The target was a bacterial single-stranded DNA-binding protein: MLNKVIIMGRITADPELKKTASDKELTSFSVAVDQPPRNGEKKADFFRCTAWGNTAGFISKYFKKGAMILLEGSMHNDDYTDDKGVKHDGMTMTVTSASFTGERKEDASSEV

The starting binder was a nanobody, numbered sequentially like the target: QVQLVESGGGLVQAGDSLRLSCAASGRTGRIIVTGWFRQAPGKERERVASIIWAIGDTDYADSVKGRFTISRDNAKRTLYLQMNTLKPEDTAVYYCAAENSSFRVYWGQGTQVTVSS

Modelled complex:
Amino acid sequence: MLNKVIIMGRITADPELKKTASDKELTSFSVAVDQPPRNGEKKADFFRCTAWGNTAGFISKYFKKGAMILLEGSMHNDDYTDDKGVKHDGMTMTVTSASFTGERKEDASSEV
Amino acid sequence: QVQLVESGGGLVQAGDSLRLSCAASGRTGRIIVTGWFRQAPGKERERVASIIWAIGDTDYADSVKGRFTISRDNAKRTLYLQMNTLKPEDTAVYYCAAENSSFRVYWGQGTQVTVSS
Repeated sequence: MLNKVIIMGRITADPELKKTASDKELTSFSVAVDQPPRNGEKKADFFRCTAWGNTAGFISKYFKKGAMILLEGSMHNDDYTDDKGVKHDGMTMTVTSASFTGERKEDASSEV
Repeated sequence: QVQLVESGGGLVQAGDSLRLSCAASGRTGRIIVTGWFRQAPGKERERVASIIWAIGDTDYADSVKGRFTISRDNAKRTLYLQMNTLKPEDTAVYYCAAENSSFRVYWGQGTQVTVSS
């Protein structure tokens, strides 16, 4: 069976490196992937991403809000019930590879 | 509220096997990592094994590699530890732990494992 996801898009907030009680490093962030404009309307798909270990360190060190990033990984169910009893059905991308895209600095603007 | 309940501990002889289980109930939020820790008398609690909940990647303390296997059943929200070739040094209270995406850690009450020579 195959579970492979590849996306290229812009990071929506600075990825922060965090550590679990089991000493596992991770970073979680969202990536906005633009759709082609329709009737002047801009839309994006948003992907929740989590990277672990060395990949998490790489992403958190070299990528900031607005940066273009190329990600490879797999998509996993991320269902849970929050502390208010609300059920969340969703998916999170587990990132196994992150790459620069060759974008120039001015094109990676974090400006609105 | 949140409960983690361990089972499967007991008294065994060196070389024997045991399988621990940990069942989760309640509103944990989004669990990211689960694992087993142990604490022997007079010692600090130490990590034994952990698993990244979504993808199943595992990690083990050097002292148990090749003898212990951590696994999970997402549908049952249950964590397991298969302990083979037990040694007297493995004698401890074993705790399961679950950590959510807000980095809150939930602990079980613990189950005693005693390995006699």

All structures and binding outcomes described here were computed rather than measured.

The first mutant carried V33I in CDR1, where the valine lay against T20, K24 and W52 of the target. Computed binding went up, and this mutant became the reference. Isoleucine kept all three contacts and reached target S22, which the binder's framework F37 now also met, while binder I52 lost touch with K24. The extra methyl group probably filled the space better while preserving valine's branched shape.

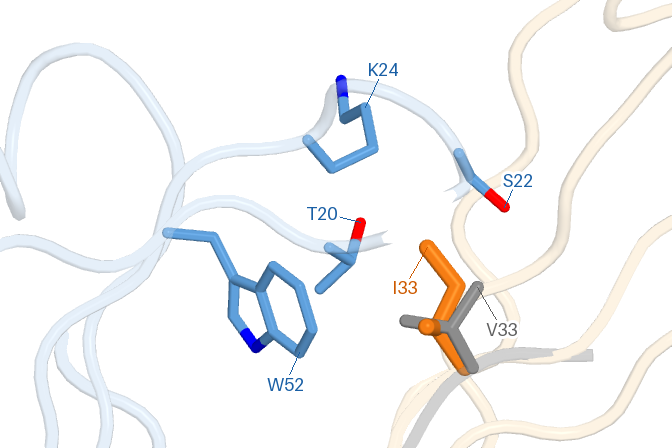
V33I beside target T20, S22, K24 and W52, with the old side chain gray, the new one orange and target residues blue. Each close-up shows one of several predicted models, with close polar atoms joined by dashes; the text goes by what most predictions agree on, which may be fewer bonds.

I33A+F103Y altered that isoleucine together with a CDR3 phenylalanine that rested on target K18 and L26. Computed binding fell sharply, and the reference stayed. No reliable complex was predicted. Alanine may have left a cavity, or the tyrosine hydroxyl may have been hard to accommodate, but the two effects could not be separated.

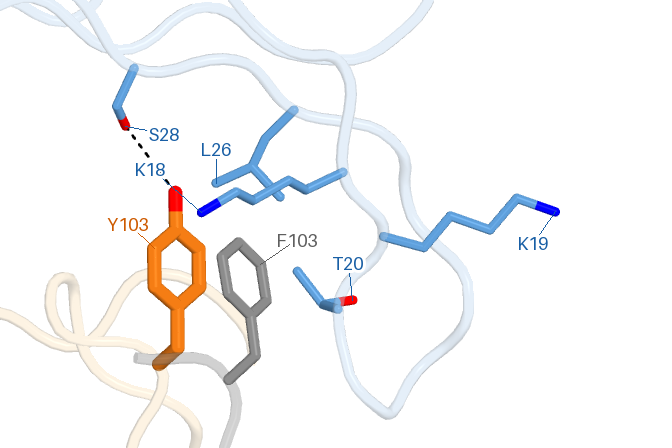
F103Y with target K18, K19, T20, L26 and S28.

R27S+F103K replaced a CDR1 arginine lying against target D83 and G85, and the phenylalanine on target K18 and L26. The pair lowered computed binding and was dropped. S27 still touched D83 and hydrogen-bonded to the target backbone at D82, while K103 traded its packing for a backbone hydrogen bond to target K19. The new polar contacts apparently did not repay the lost packing.

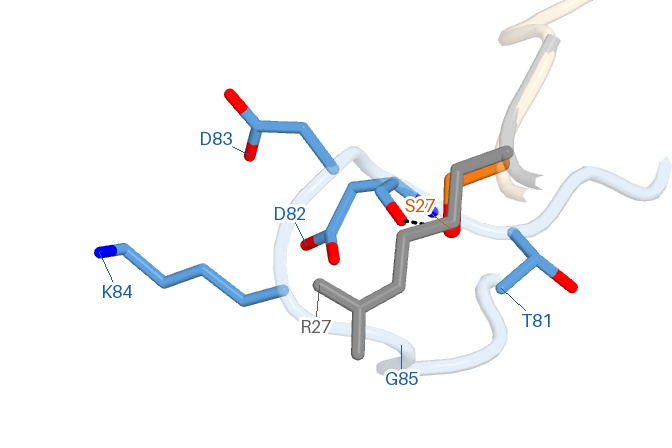
R27S with the target segment from T81 to G85.

In I33L+D59G, the isoleucine on target T20, S22, K24 and W52 was changed along with a CDR2 aspartate that formed a salt bridge to K24. A large drop in computed binding followed, and neither mutation was kept. The binder had no dependable placement. Glycine cannot form the salt bridge and leucine branches differently from isoleucine, so either could have been responsible.

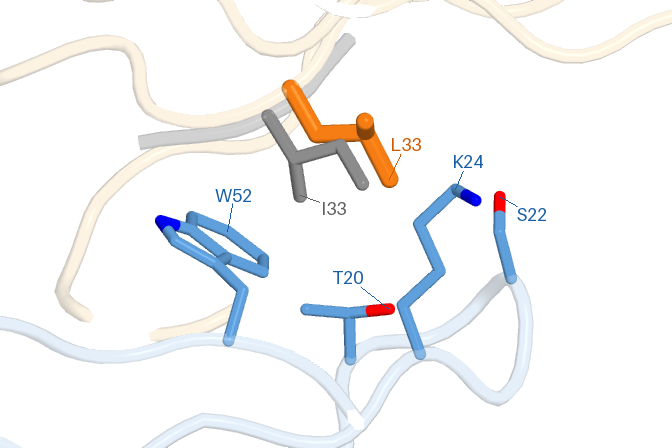
I33L near target T20, S22, K24 and W52.

R27Y+A54V combined a change to the arginine on target D83 and G85 with one to a CDR2 alanine that only grazed target H76. Computed binding rose, making this the new reference. Y27 lay against target T81 and G85, and V54 against target H76 and D78. A flat ring and a larger aliphatic group plausibly covered more surface, although their separate contributions were unknown.

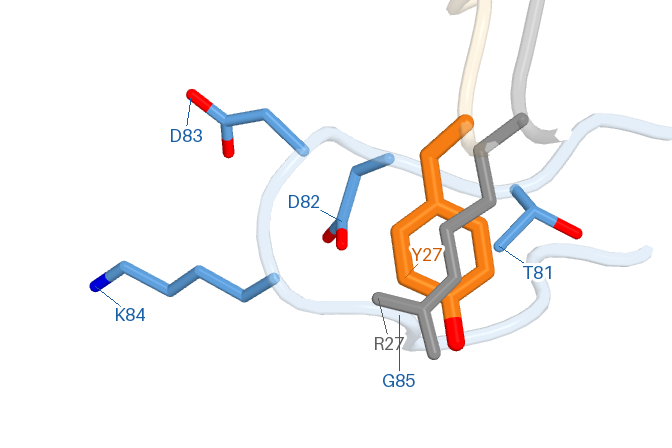
R27Y alongside target residues T81 to G85.

The next mutant was W53R+I55T, both in CDR2. The tryptophan had no consistent target contact, and the isoleucine rested on target H76 and T94. Computed binding was essentially unchanged, so the reference was retained. R53 formed a salt bridge with target D78 and a hydrogen bond to the backbone of target D79. However, T55 kept only T94, and binder R30 stopped packing against target R48 and D78. Gains and losses may have cancelled.

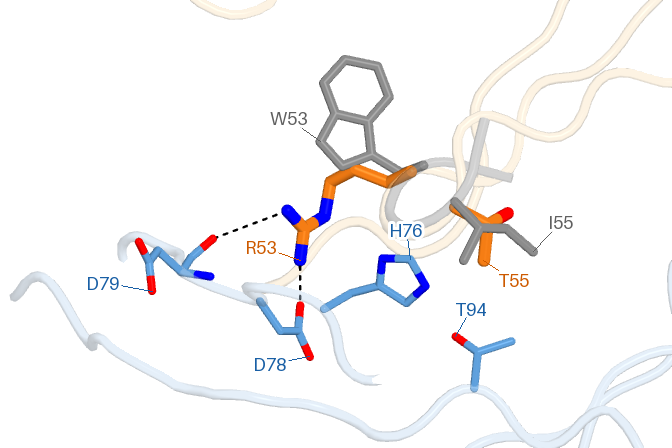
I55T and W53R with target H76, D78, D79 and T94.

Y27D+I32T changed two CDR1 residues, the tyrosine on target T81 and G85 and an isoleucine on target L26. Computed binding went down steeply, and the mutant was discarded. D27 touched only target D82, while T32 kept L26 and added target W52. Placing a carboxylate near the target's D82 and D83 was probably unfavorable, though a more polar neighbor for L26 could also have contributed.

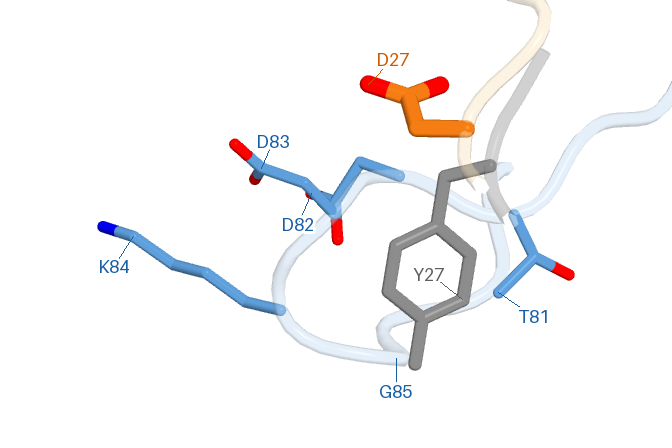
Y27D next to the target stretch T81 to G85.

E99H replaced a CDR3 glutamate that lay against target T20 and hydrogen-bonded to the backbone of target A21. The result was a large decrease in computed binding, and E99 was retained. Histidine made the same two contacts, and binder Y27 even gained one with target D82, so the contacts did not explain the decrease. Loss of negative charge near a lysine-rich target segment was one possibility.

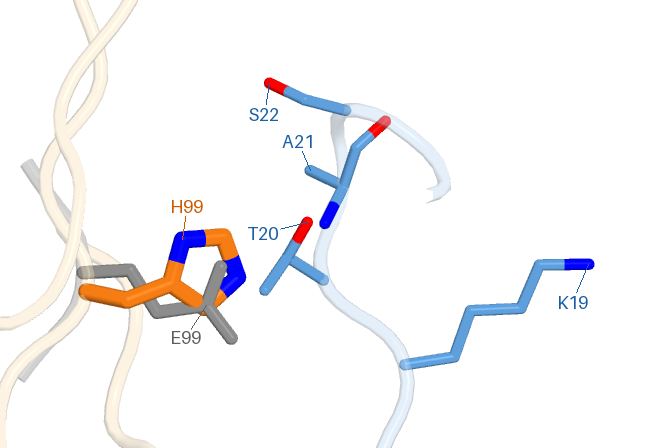
E99H with target K19, T20, A21 and S22.

Y27Q+R30D paired a change to the tyrosine on target T81 and G85 with a charge reversal in CDR1. R30 had formed a salt bridge with target D78 and lain against target Y80 and R48, despite sharing the latter's charge. Computed binding dropped far below that of the reference, which was kept. No credible binding arrangement emerged. An aspartate could repel D78, and the simultaneous loss of the ring at 27 may have added to the cost.

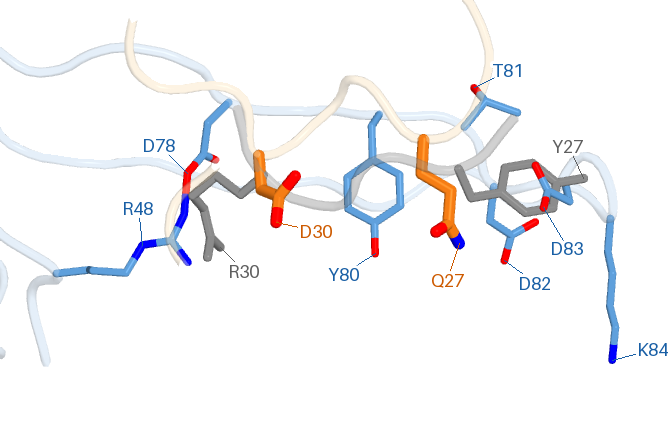
R30D and Y27Q with target R48, D78 and Y80 to K84.

I52F+I55E altered two CDR2 isoleucines, the first on target W52 and the second on target H76 and T94. Computed binding declined sharply, and both isoleucines stayed. F52 touched target K24 and W52, E55 hydrogen-bonded to target W52 and T94 but lost H76, and binder V105 reached target A21. The added contacts did not account for the outcome; stripping water from the glutamate or fitting in the ring may have been costly.

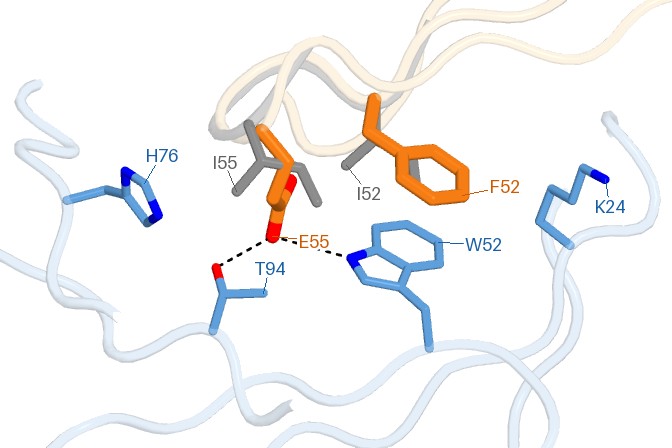
I55E and I52F among target K24, W52, H76 and T94.

W53R+F103M again replaced the tryptophan that lacked a stable contact, this time with the phenylalanine on target K18 and L26. Computed binding went up, and both mutations entered the reference. R53 again engaged target D78 and the D79 backbone, M103 lay against target K18 and T20, and binder R30 no longer packed against target R48. The new salt bridge and a flexible nonpolar side chain were both plausible contributors, but neither mutation was tested alone.

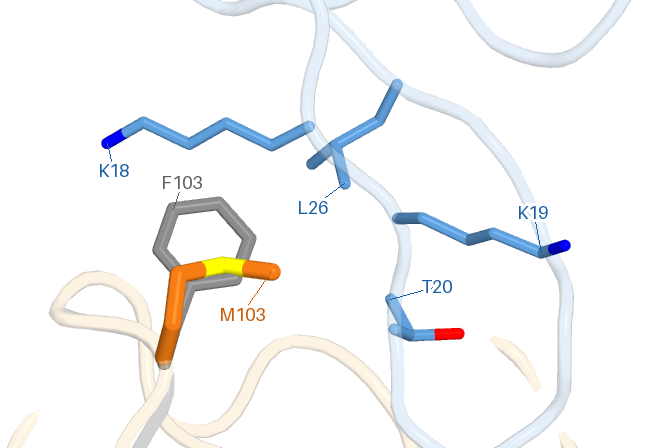
F103M with target K18, K19, T20 and L26.

I33Y introduced an aromatic residue where isoleucine, in the updated reference, touched target T20 and K24. It caused a steep fall in computed binding and was rejected. The complex could not be modelled with confidence. Tyrosine was probably too bulky for a site that had suited a compact, branched side chain.

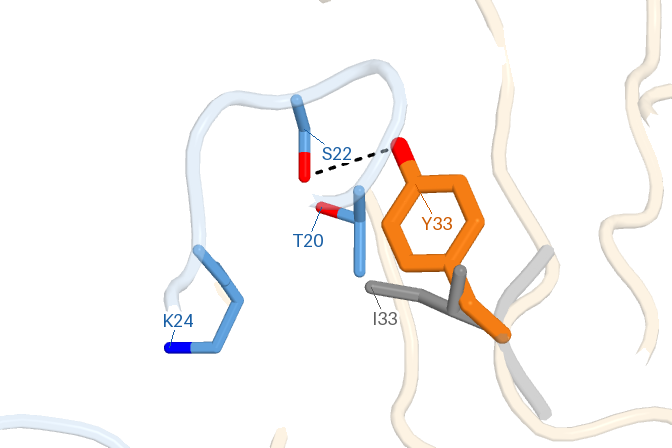
I33Y near target T20, S22 and K24.

I52Y changed only the CDR2 isoleucine resting on target W52. Computed binding went down, leaving the reference in place. The tyrosine touched target K24 as well as W52, binder I32 reached that tryptophan, and binder S50 hydrogen-bonded to target S22. Framework R47 of the binder also came close to the like-charged K24. Together with the earlier phenylalanine mutant, this suggested that a ring at 52 rearranged its surroundings unfavorably.

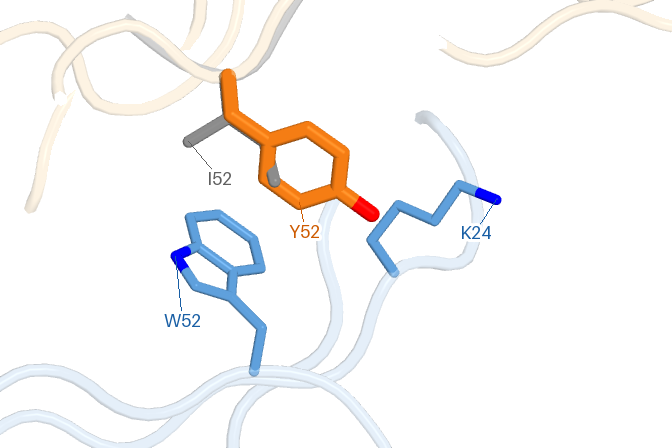
I52Y beside target K24 and W52.

S50P+I52N combined another change to that isoleucine with replacement of a CDR2 serine in marginal contact with target S22 and K24. Computed binding was much lower, and the pair was abandoned. The prediction gave no trustworthy interface. Proline may have distorted the binder's strand, and asparagine would have offered target W52 a poorer nonpolar partner.

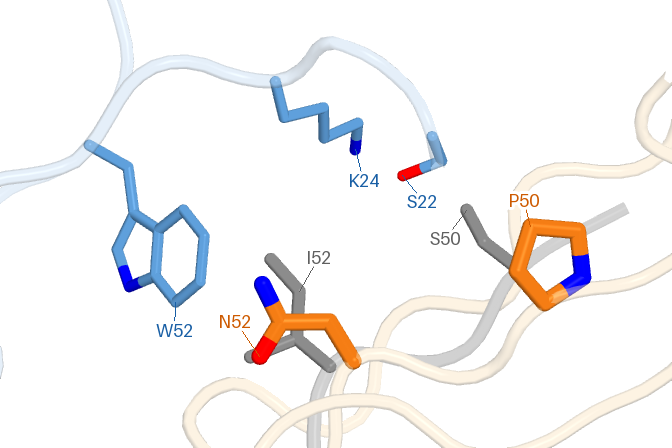
I52N and S50P with target S22, K24 and W52.

S50N changed the same lightly engaged serine on its own. Computed binding stayed about level, and serine was kept. N50 lay against target S22 and binder I33 regained target W52, but binder R47 again approached target K24. Modest packing gains may have been offset by charge repulsion, or all these changes may have mattered little.

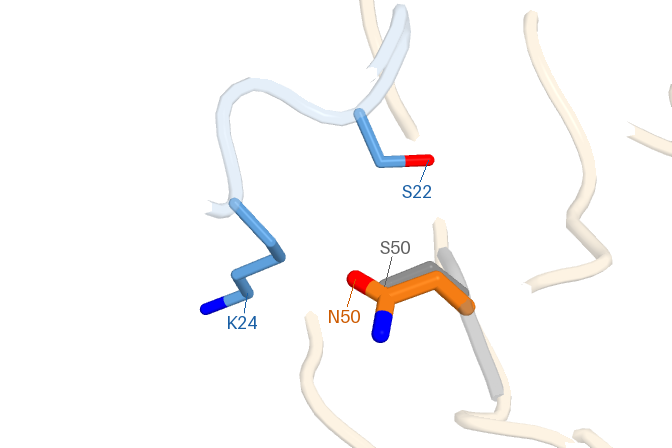
S50N next to target S22 and K24.

I33Q+D59S replaced the isoleucine on target T20 and K24 and the aspartate that both packed and paired with K24. Computed binding decreased, so neither was carried forward. Q33 touched and hydrogen-bonded to T20 but lost K24, S59 hydrogen-bonded to K24, and binder R30 returned to target R48. Neutral hydrogen bonds seemed to be poor substitutes for nonpolar packing and a salt bridge.

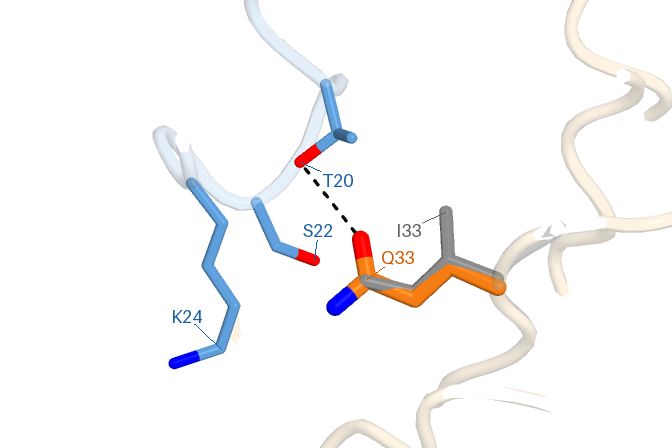
I33Q with target T20, S22 and K24.

D59W+E99S removed two acidic residues, the partner of target K24 and the glutamate on target T20 and the A21 backbone. There was a large loss of computed binding, and the reference stood. No convincing docked structure was obtained. Tryptophan could not supply the salt bridge, and serine was probably too short to replace glutamate.

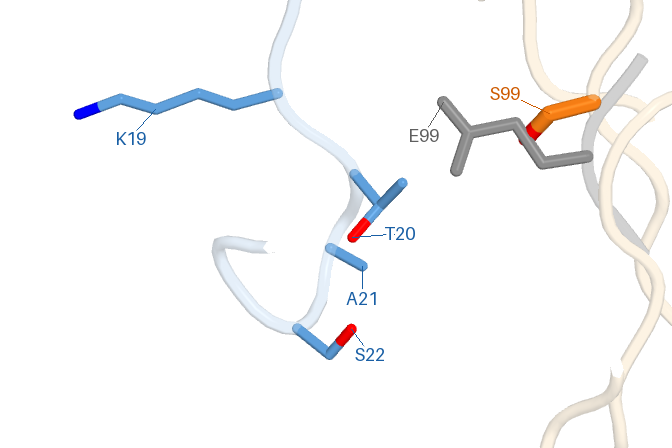
E99S near target K19, T20, A21 and S22.

E99T changed that glutamate alone. Computed binding went down, and the mutation was set aside. T99 had no persistent target contact, although binder M103 gained target L26. Short reach could explain this result, but histidine had kept the contacts and fared worse still, suggesting that glutamate's charge or flexibility also mattered.

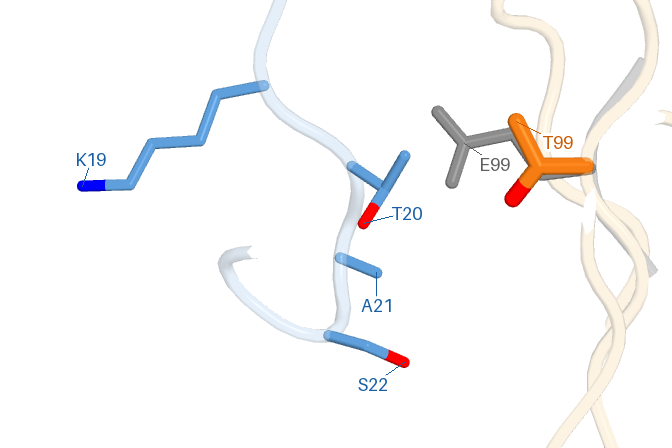
E99T with the target segment K19 to S22.

R53S+D59E altered the arginine bound to target D78 and the D79 backbone, and the aspartate paired with target K24. Computed binding fell, and the reference was unchanged. S53 made no lasting contact, whereas E59 preserved the salt bridge without the accompanying packing, and binder I52 regained K24. Losing the arginine's interactions was a likely cause, though the longer acid at 59 could not be excluded.

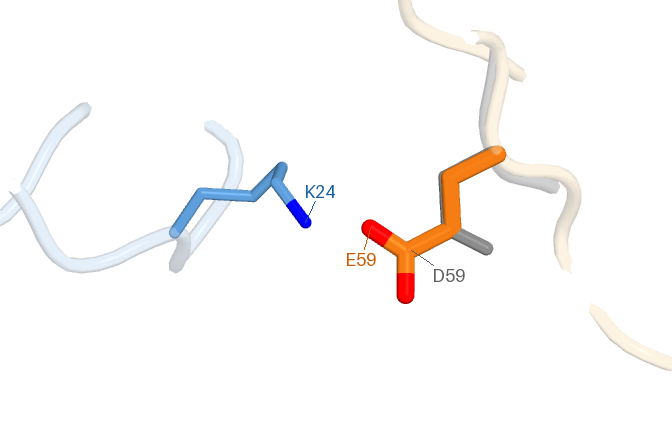
D59E beside target K24.

The best design overall carried R27Y+V33I+W53R+A54V+F103M. Its computed binding was far above that of the starting nanobody, and its interface was predicted with confidence.

Its sequence was: QVQLVESGGGLVQAGDSLRLSCAASGYTGRIIITGWFRQAPGKERERVASIIRVIGDTDYADSVKGRFTISRDNAKRTLYLQMNTLKPEDTAVYYCAAENSSMRVYWGQGTQVTVSS

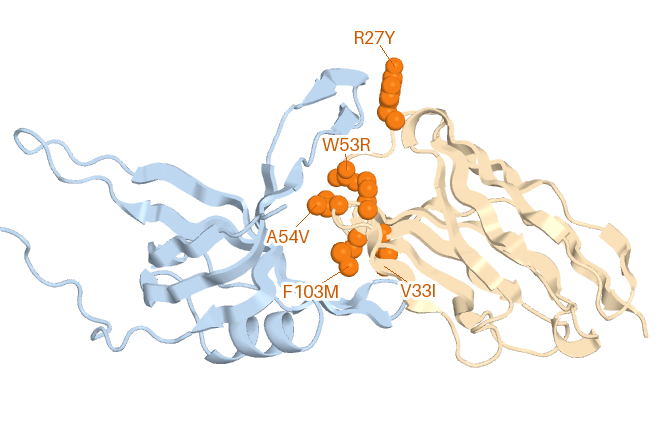
The final complex, with the target pale blue, the binder pale orange and side chains that differ from the start shown as orange spheres.

For this target, the predictions favored compact nonpolar packing supported by specific charge pairs. Single mutations gave the clearest evidence, supporting isoleucine at binder position 33 against target T20 and K24, isoleucine at 52 against target W52, and glutamate at 99 against target T20 and the A21 backbone. Combined mutations pointed, less directly, to binder D59 opposite target K24 and to binder R30 and R53 opposite target D78. They also supported a tyrosine at 27 along target T81 to G85, and nonpolar side chains at 32 on target L26, at 54 and 55 around target H76, and at 103 on target K18 and T20. Position 50 tolerated serine or asparagine.

The predictions argued against tyrosine at 33 or 52 and against histidine or threonine at 99. With less certainty, they disfavored acidic residues at 27, 30 or 55, proline at 50, and removal of the charge at 59. Extra hydrogen bonds generally did not raise computed binding when they came at the expense of packing or a salt bridge.